The starting design was a 113-residue nanobody (VHH) modelled against the molybdopterin synthase sulfur carrier subunit from Bacillales.

Target sequence: MINVLLFAGIREKAGRDTIRCERKGITVGELKLWLAETYPELADDMKRVMIAVNEEFADDSTVLKDGDQVAVIPPVSGG

Starting design: QVQLVESGGGLVQPGRSLRLSCAASGYTVDDYAHAWYRQAPGKQRELVASILEGGHTAYADSVKGRFTISRDNGKNTVYLQMNSLKPEDTAVYYCNVDFDDYWGQGTQVTVSS

Computed backbone of the complex, before any changes:
């Protein structure tokens, strides 16, 4: 069970603060694909988000473990 | 009206410490996630540290072990403690709420011999 935390415009698009993912042994990249497939309203966002897990900002190859809390962070506009 | 005011920047020598403050108004800091971003000249703004509503923190690899994000609900303020500063840390630092696209003036940190 992976707990996905949502923020800002992504929270608003999804209509919820959290998503639970029951897949295990997947990477951050695979989680993004699963989110895009399962929540089509988030599909474009998943191309641009940053993922925070285990006190780090993770890349797509990072393997997620059962019980991980994963923050999906929207990108920032340039100043 | 939501406002974020960064302070605490300055010119320091490598190896020294600074503490940045982000004074928030218009909301209660423990109701939202907060983050520090930084932008060096000619570079894109990058996420440095975050603290979620529940208190979970995350750090960029380049600052892990040297920087600590925290908050003080009594002062409605978010902090970034920056230890062992390096010239590579030179940037304008911005406080952020909820990873939203709202930005203040930022506070300049310059690390130079």
């Amino acid at each position: 069970m992976i707990n996905v935390l949502l923020f800002a415009g992504i929270r608003e698009k999804a209509g919820r603060d959290t998503i639970r993912c029951e897949r295990k042994g997947i990477t951050v990249g695979e989680l993004k694909l699963w989110l895009a497939e399962t929540y089509p309203e988030l599909a474009d966002d998943m191309k641009r988000v940053m993922i925070a897990v285990n006190e780090e900002f993770a890349d797509d190859s990072t393997v997620l473990k059962d019980g991980d809390q994963v923050a999906v962070i929207p990108p920032v506009s340039g100043g | 009206q939501v406002q974020l005011v960064e302070s605490g920047g300055g010119l320091v020598q490598p190896g020294r410490s600074l503490r940045l403050s982000c004074a928030a108004s218009g909301y209660t800091v423990d109701d939202y996630a907060h983050a520090w971003y930084r932008q060096a000249p000619g570079k894109q703004r990058e996420l440095v540290a975050s603290i979620l509503e529940g208190g979970h923190t995350a750090y960029a690899d380049s600052v892990k072990g040297r920087f600590t994000i925290s908050r003080d609900n009594g002062k409605n303020t978010v902090y970034l403690q920056m230890n062992s500063l390096k010239p590579e840390d030179t940037a304008v630092y911005y406080c952020n709420v909820d990873f939203d696209d709202y930005w203040g003036q930022g506070t300049q940190v310059t690390v130079s011999s």

Numbering is sequential along each chain and follows no antibody scheme. The binder's CDR2 lay along the target's Glu55, Glu56 and Phe57, while CDR3 met the target's Phe7, Ala8, Arg11, Ile73, Pro74 and Ser77. Binder framework residues also took part: Tyr37 and Trp103 rested on the target's Val76, and Lys64 formed a salt bridge with its Glu56.

All structures and binding effects were evaluated in silico, and none was measured. Each step made one mutation in the parent, the best design up to that point.

## Step 1: S50A

S50A was classified as affinity-reducing in the prediction. The binder's Ser50, in CDR2, had rested against the target's Phe57, which alanine only grazed. Removing the hydroxyl probably loosened the fit against that ring, although contacts also shifted elsewhere.

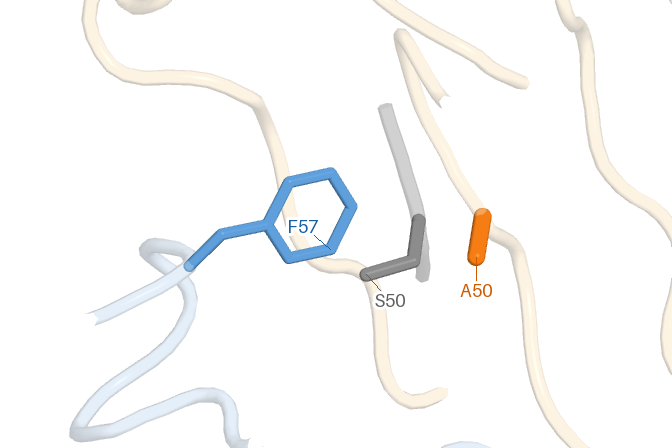
S50A beside the target's Phe57, with the old side chain gray, the new one orange and target residues blue. The close-ups each come from a single predicted structure, whose polar contacts are dashed; the text follows the consensus of the predictions, so the two can differ.

## Step 2: S50G

With S50G, the binder was expected to bind much less tightly. Glycine also made little contact with the target's Phe57. The larger penalty than with alanine suggests that side-chain volume mattered here, and glycine's backbone flexibility may have added to the cost.

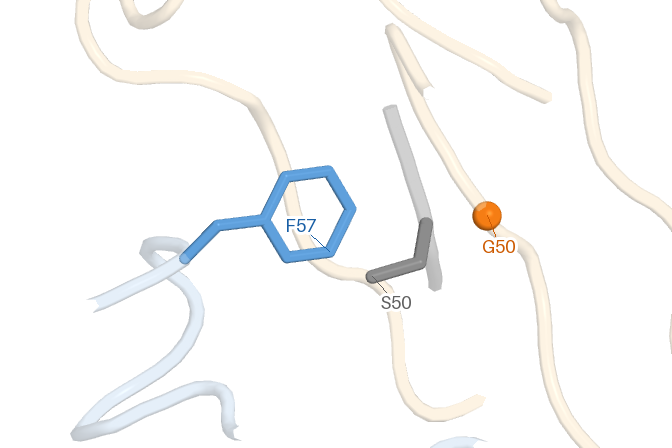
S50G and the target's Phe57.

## Step 3: L52P

Computationally, the binder carrying L52P compared very unfavorably with the parent. Leu52, in CDR2, had bridged the target's Phe7 and Ala71, whereas proline kept only Phe7. Its short ring probably covered this nonpolar patch less well, and may also have strained the backbone.

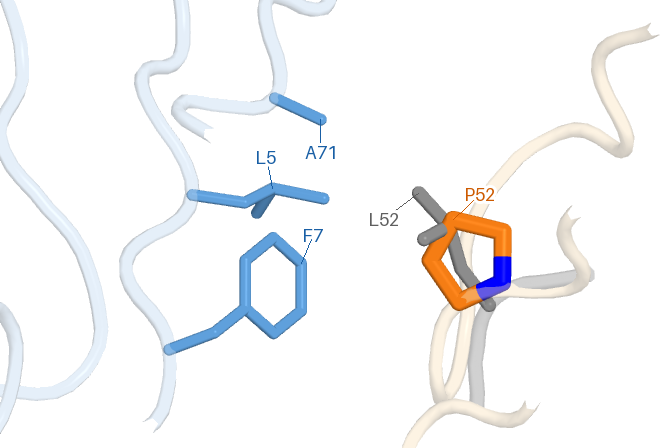
L52P with the target's Leu5, Phe7 and Ala71.

## Step 4: A58Y

Set against the parent, the A58Y variant was far inferior in predicted binding. Ala58, in CDR2, had nestled against the target's Glu55, Glu56 and Phe57. With tyrosine, the complex could not be modelled reliably, so there were no new contacts to interpret. A bulky, rigid ring may not fit beside this loop.

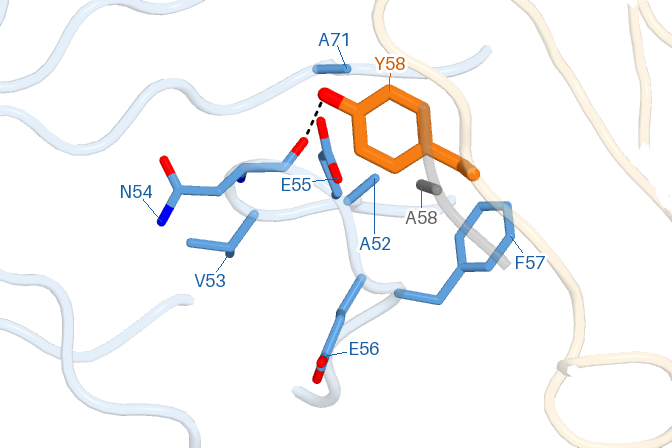
A58Y beside the target's stretch from Ala52 to Phe57.

## Step 5: L52R

The L52R variant probably bound much worse, according to the prediction. Arginine made a hydrogen bond to the backbone of the target's Asn54 but gave up leucine's contacts with Phe7 and Ala71. The backbone hydrogen bond between the binder's Tyr59 and the target's Glu55 also disappeared. As with proline, the likely cost was poorer coverage of the nonpolar patch.

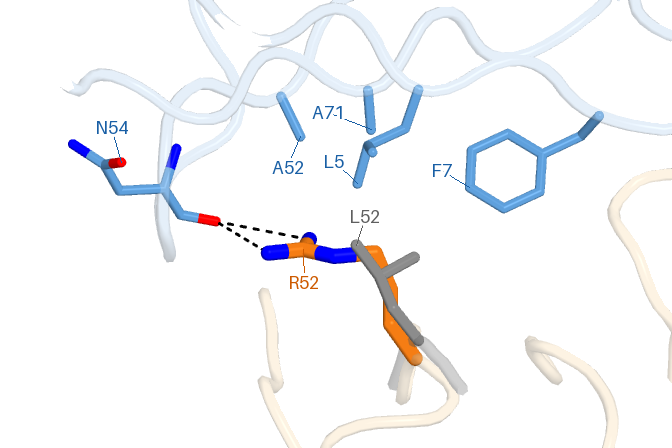
L52R with the target's Phe7, Asn54 and Ala71.

## Step 6: D98N

The prediction classed D98N as affinity-reducing. Asp98, in CDR3, had formed a salt bridge with the target's Arg11 and a hydrogen bond to the backbone of its Ala8. Asparagine lost both and merely brushed Ala8. Because the two side chains are almost the same shape, the result pointed to a role for the negative charge.

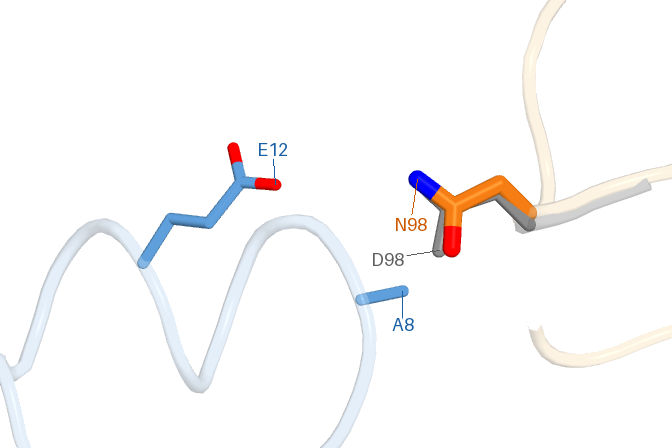
D98N near the target's Ala8 and Glu12, with the old binder laid onto the new pose.

## Step 7: D98E

With D98E, the binder was expected to bind less tightly. Glutamate touched the target's Ala8 but reproduced neither of aspartate's polar interactions, and it came close to the like-charged Glu12 of the target. Charge alone was apparently insufficient, since one extra methylene seemed to put the carboxylate out of position.

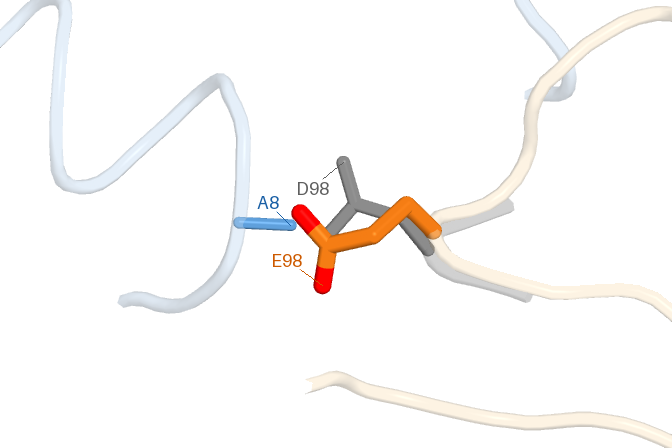
D98E beside the target's Ala8, with the old binder laid onto the new pose.

## Step 8: H56F

In the computation, the binder carrying H56F compared unfavorably with the parent. His56, in CDR2, had only skimmed the target's Gln69, while phenylalanine lay against Leu5, Ala52, Gln69 and Ala71. Elsewhere, the binder's Ala33 and Leu47 lost contacts and other residues gained some. The contacts did not clearly explain the decline, and a wider local footprint proved a poor guide.

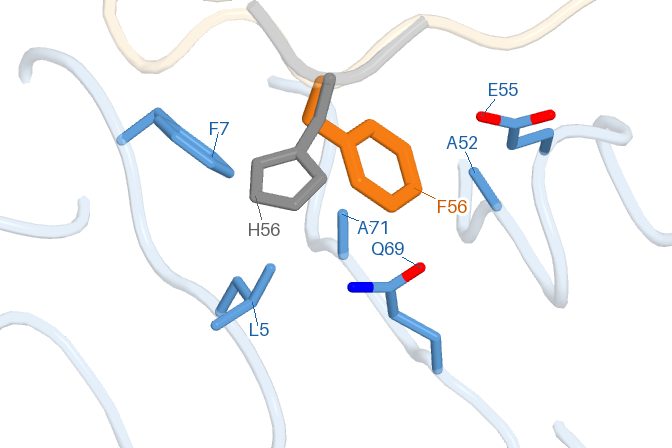
H56F with the target's Leu5, Ala52, Gln69 and Ala71, the old binder laid onto the new pose.

## Step 9: D98A

The modelled binding of the D98A variant was far inferior to the parent's. Alanine held no consistent contact with the target, so the links to Ala8 and Arg11 were gone. Asparagine and glutamate had at least reached Ala8, which may explain their milder penalties.

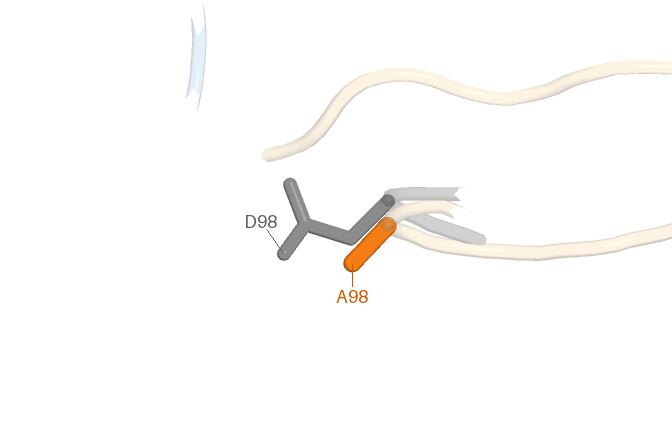
D98A, with the old binder laid onto the new pose and no target residue close enough to be drawn.

## Step 10: F99W

The F99W variant was predicted to bind much worse. Phe99, in CDR3, had fitted against the target's Phe7, Ile73 and Pro74. Tryptophan kept the last two and gained a backbone hydrogen bond with the target's Ser77, but lost Phe7. The larger indole probably could not settle into the same hydrophobic site.

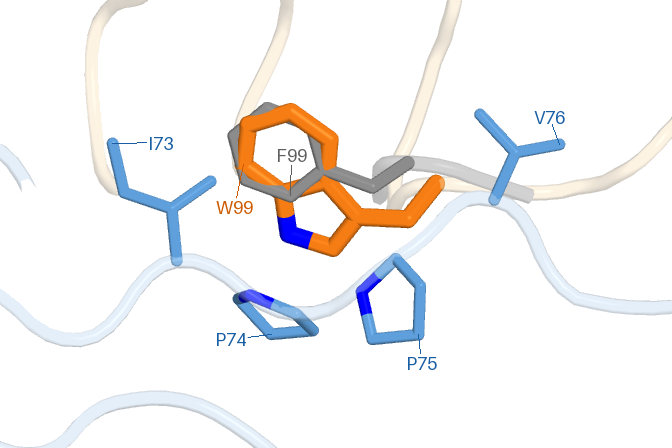
F99W against the target's Ile73 to Val76, with the old binder laid onto the new pose.

## Step 11: A58Q

A58Q was classified as affinity-enhancing in the prediction, and the variant became the new parent. Glutamine retained alanine's contacts with the target's Glu55, Glu56 and Phe57, reached Ala52, and formed a hydrogen bond to the backbone of Asn54. The binder's His56 and Thr57 also gained hydrogen bonds to the target's Glu55, while its Leu47 and Ser50 lost contacts. A slender, neutral side chain with an amide tip apparently suited this loop where tyrosine had not.

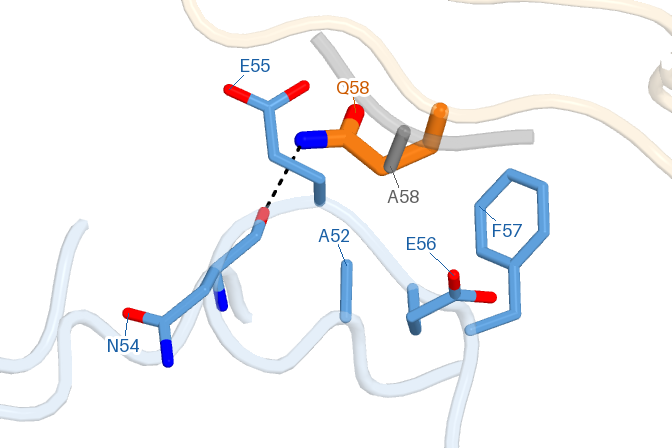
A58Q with the target's Ala52, Asn54, Glu55, Glu56 and Phe57.

## Step 12: D101N

With D101N, the binder was expected to bind about as tightly as the A58Q parent, and the mutation was not kept. Both aspartate and asparagine at this CDR3 position formed a hydrogen bond with the target's Ser77. A hydroxyl can pair with either an acid or an amide, so the charge seemed dispensable.

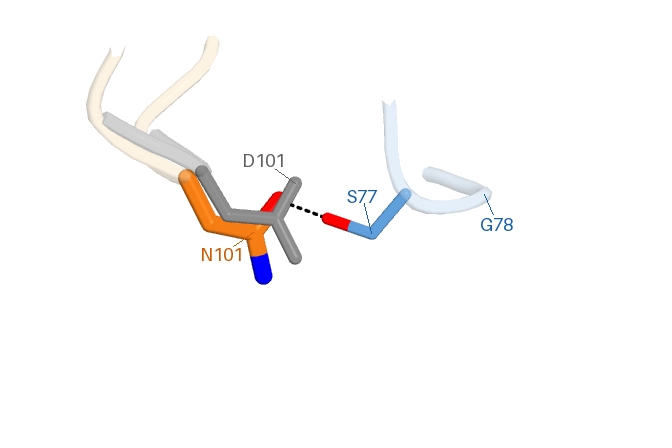
D101N beside the target's Ser77 and Gly78.

## Step 13: D98R

Computationally, the binder carrying D98R fared far worse than the parent. No dependable binding arrangement emerged. Reversing the charge would replace the salt bridge to the target's Arg11 with repulsion, a plausible cause that the uncertain structure could not confirm.

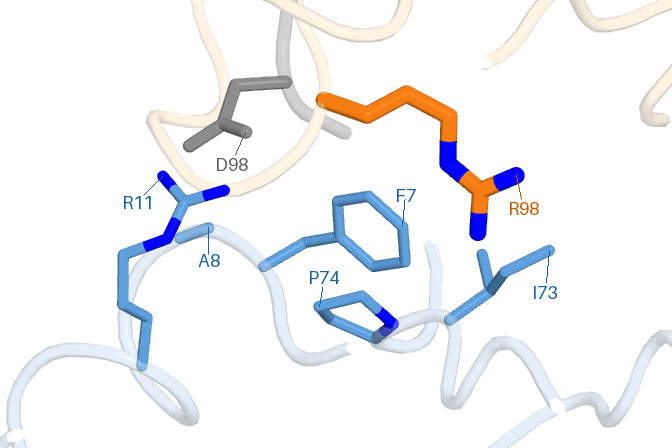
D98R near the target's Phe7, Ala8 and Arg11, with the variant laid onto the earlier design's pose.

## Step 14: Q58R

Compared with the parent, the Q58R variant was far inferior in predicted binding. Its placement on the target was too uncertain to show what replaced glutamine's contacts. Arginine might seem a natural partner for the target's Glu55 and Glu56, but like tyrosine it may have been too large for the space.

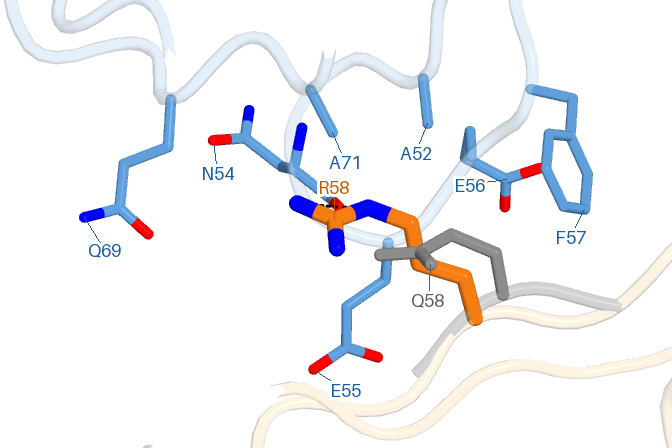
Q58R near the target's Ala52 and Asn54 to Phe57.

## Step 15: H56T

The H56T variant probably bound better, going by the prediction, and it became the parent with A58Q retained. Threonine stayed against the target's Glu55 but lacked the hydrogen bond that histidine had made there. The binder's Thr57 also lost its hydrogen bonds to that glutamate. The contacts therefore did not account for the gain, though together with H56F the result hinted that a compact side chain sat more easily here than a ring.

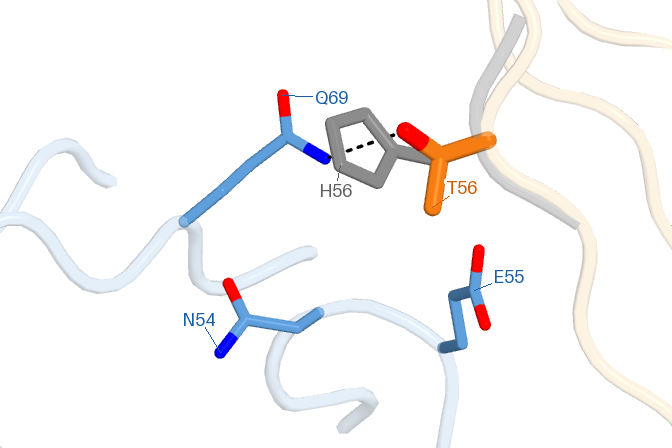
H56T with the target's Asn54, Glu55 and Gln69.

## Step 16: D98M

The prediction classed D98M as strongly affinity-reducing. In the parent, Asp98 touched the target's Phe7 as well as bonding to Ala8 and Arg11. With methionine, no trustworthy complex was obtained. A nonpolar side chain offers no equivalent of the carboxylate, which probably explains the loss.

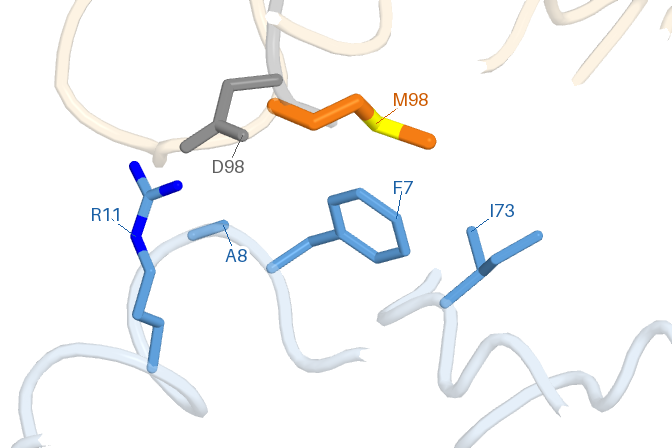
D98M near the target's Phe7, Ala8, Arg11 and Ile73.

## What the target wants

The best design carried A58Q+H56T. It was predicted to bind far better than the starting design, and its interface was modelled with confidence.

Final design: QVQLVESGGGLVQPGRSLRLSCAASGYTVDDYAHAWYRQAPGKQRELVASILEGGTTQYADSVKGRFTISRDNGKNTVYLQMNSLKPEDTAVYYCNVDFDDYWGQGTQVTVSS

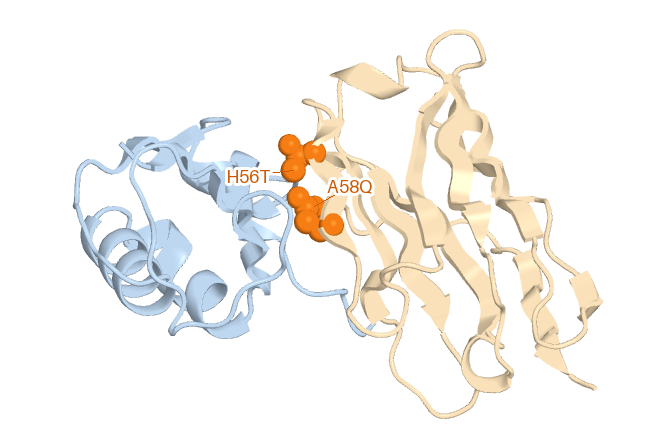
The final complex, with the target pale blue, the binder pale orange and the A58Q+H56T side chains as orange spheres.

The predictions favored a short acid at binder position 98, where aspartate engaged both the target's Arg11 and its Ala8 backbone. Every replacement fared worse, even glutamate. Around the target's Phe7, they favored hydrophobic side chains of the right shape: leucine at binder position 52 over proline or arginine, and phenylalanine at 99 over tryptophan.

Along the target's Asn54 to Phe57 loop, the predictions favored neutral polar residues of modest size. Glutamine at binder position 58 reached the target's backbone, whereas tyrosine and arginine were strongly disfavored. At 56, threonine was preferred to histidine, and phenylalanine was disfavored. Serine at 50 did better than alanine or glycine, although it was tested only in the starting design. Position 101 accepted either aspartate or asparagine as a partner for the target's Ser77.

The binder's framework contacts with the target's Val76, Phe57 and Glu56 were present in the final model but were never tested directly. Overall, the predictions argued against bulky substitutions, against trimming Ser50, and against any change to Asp98.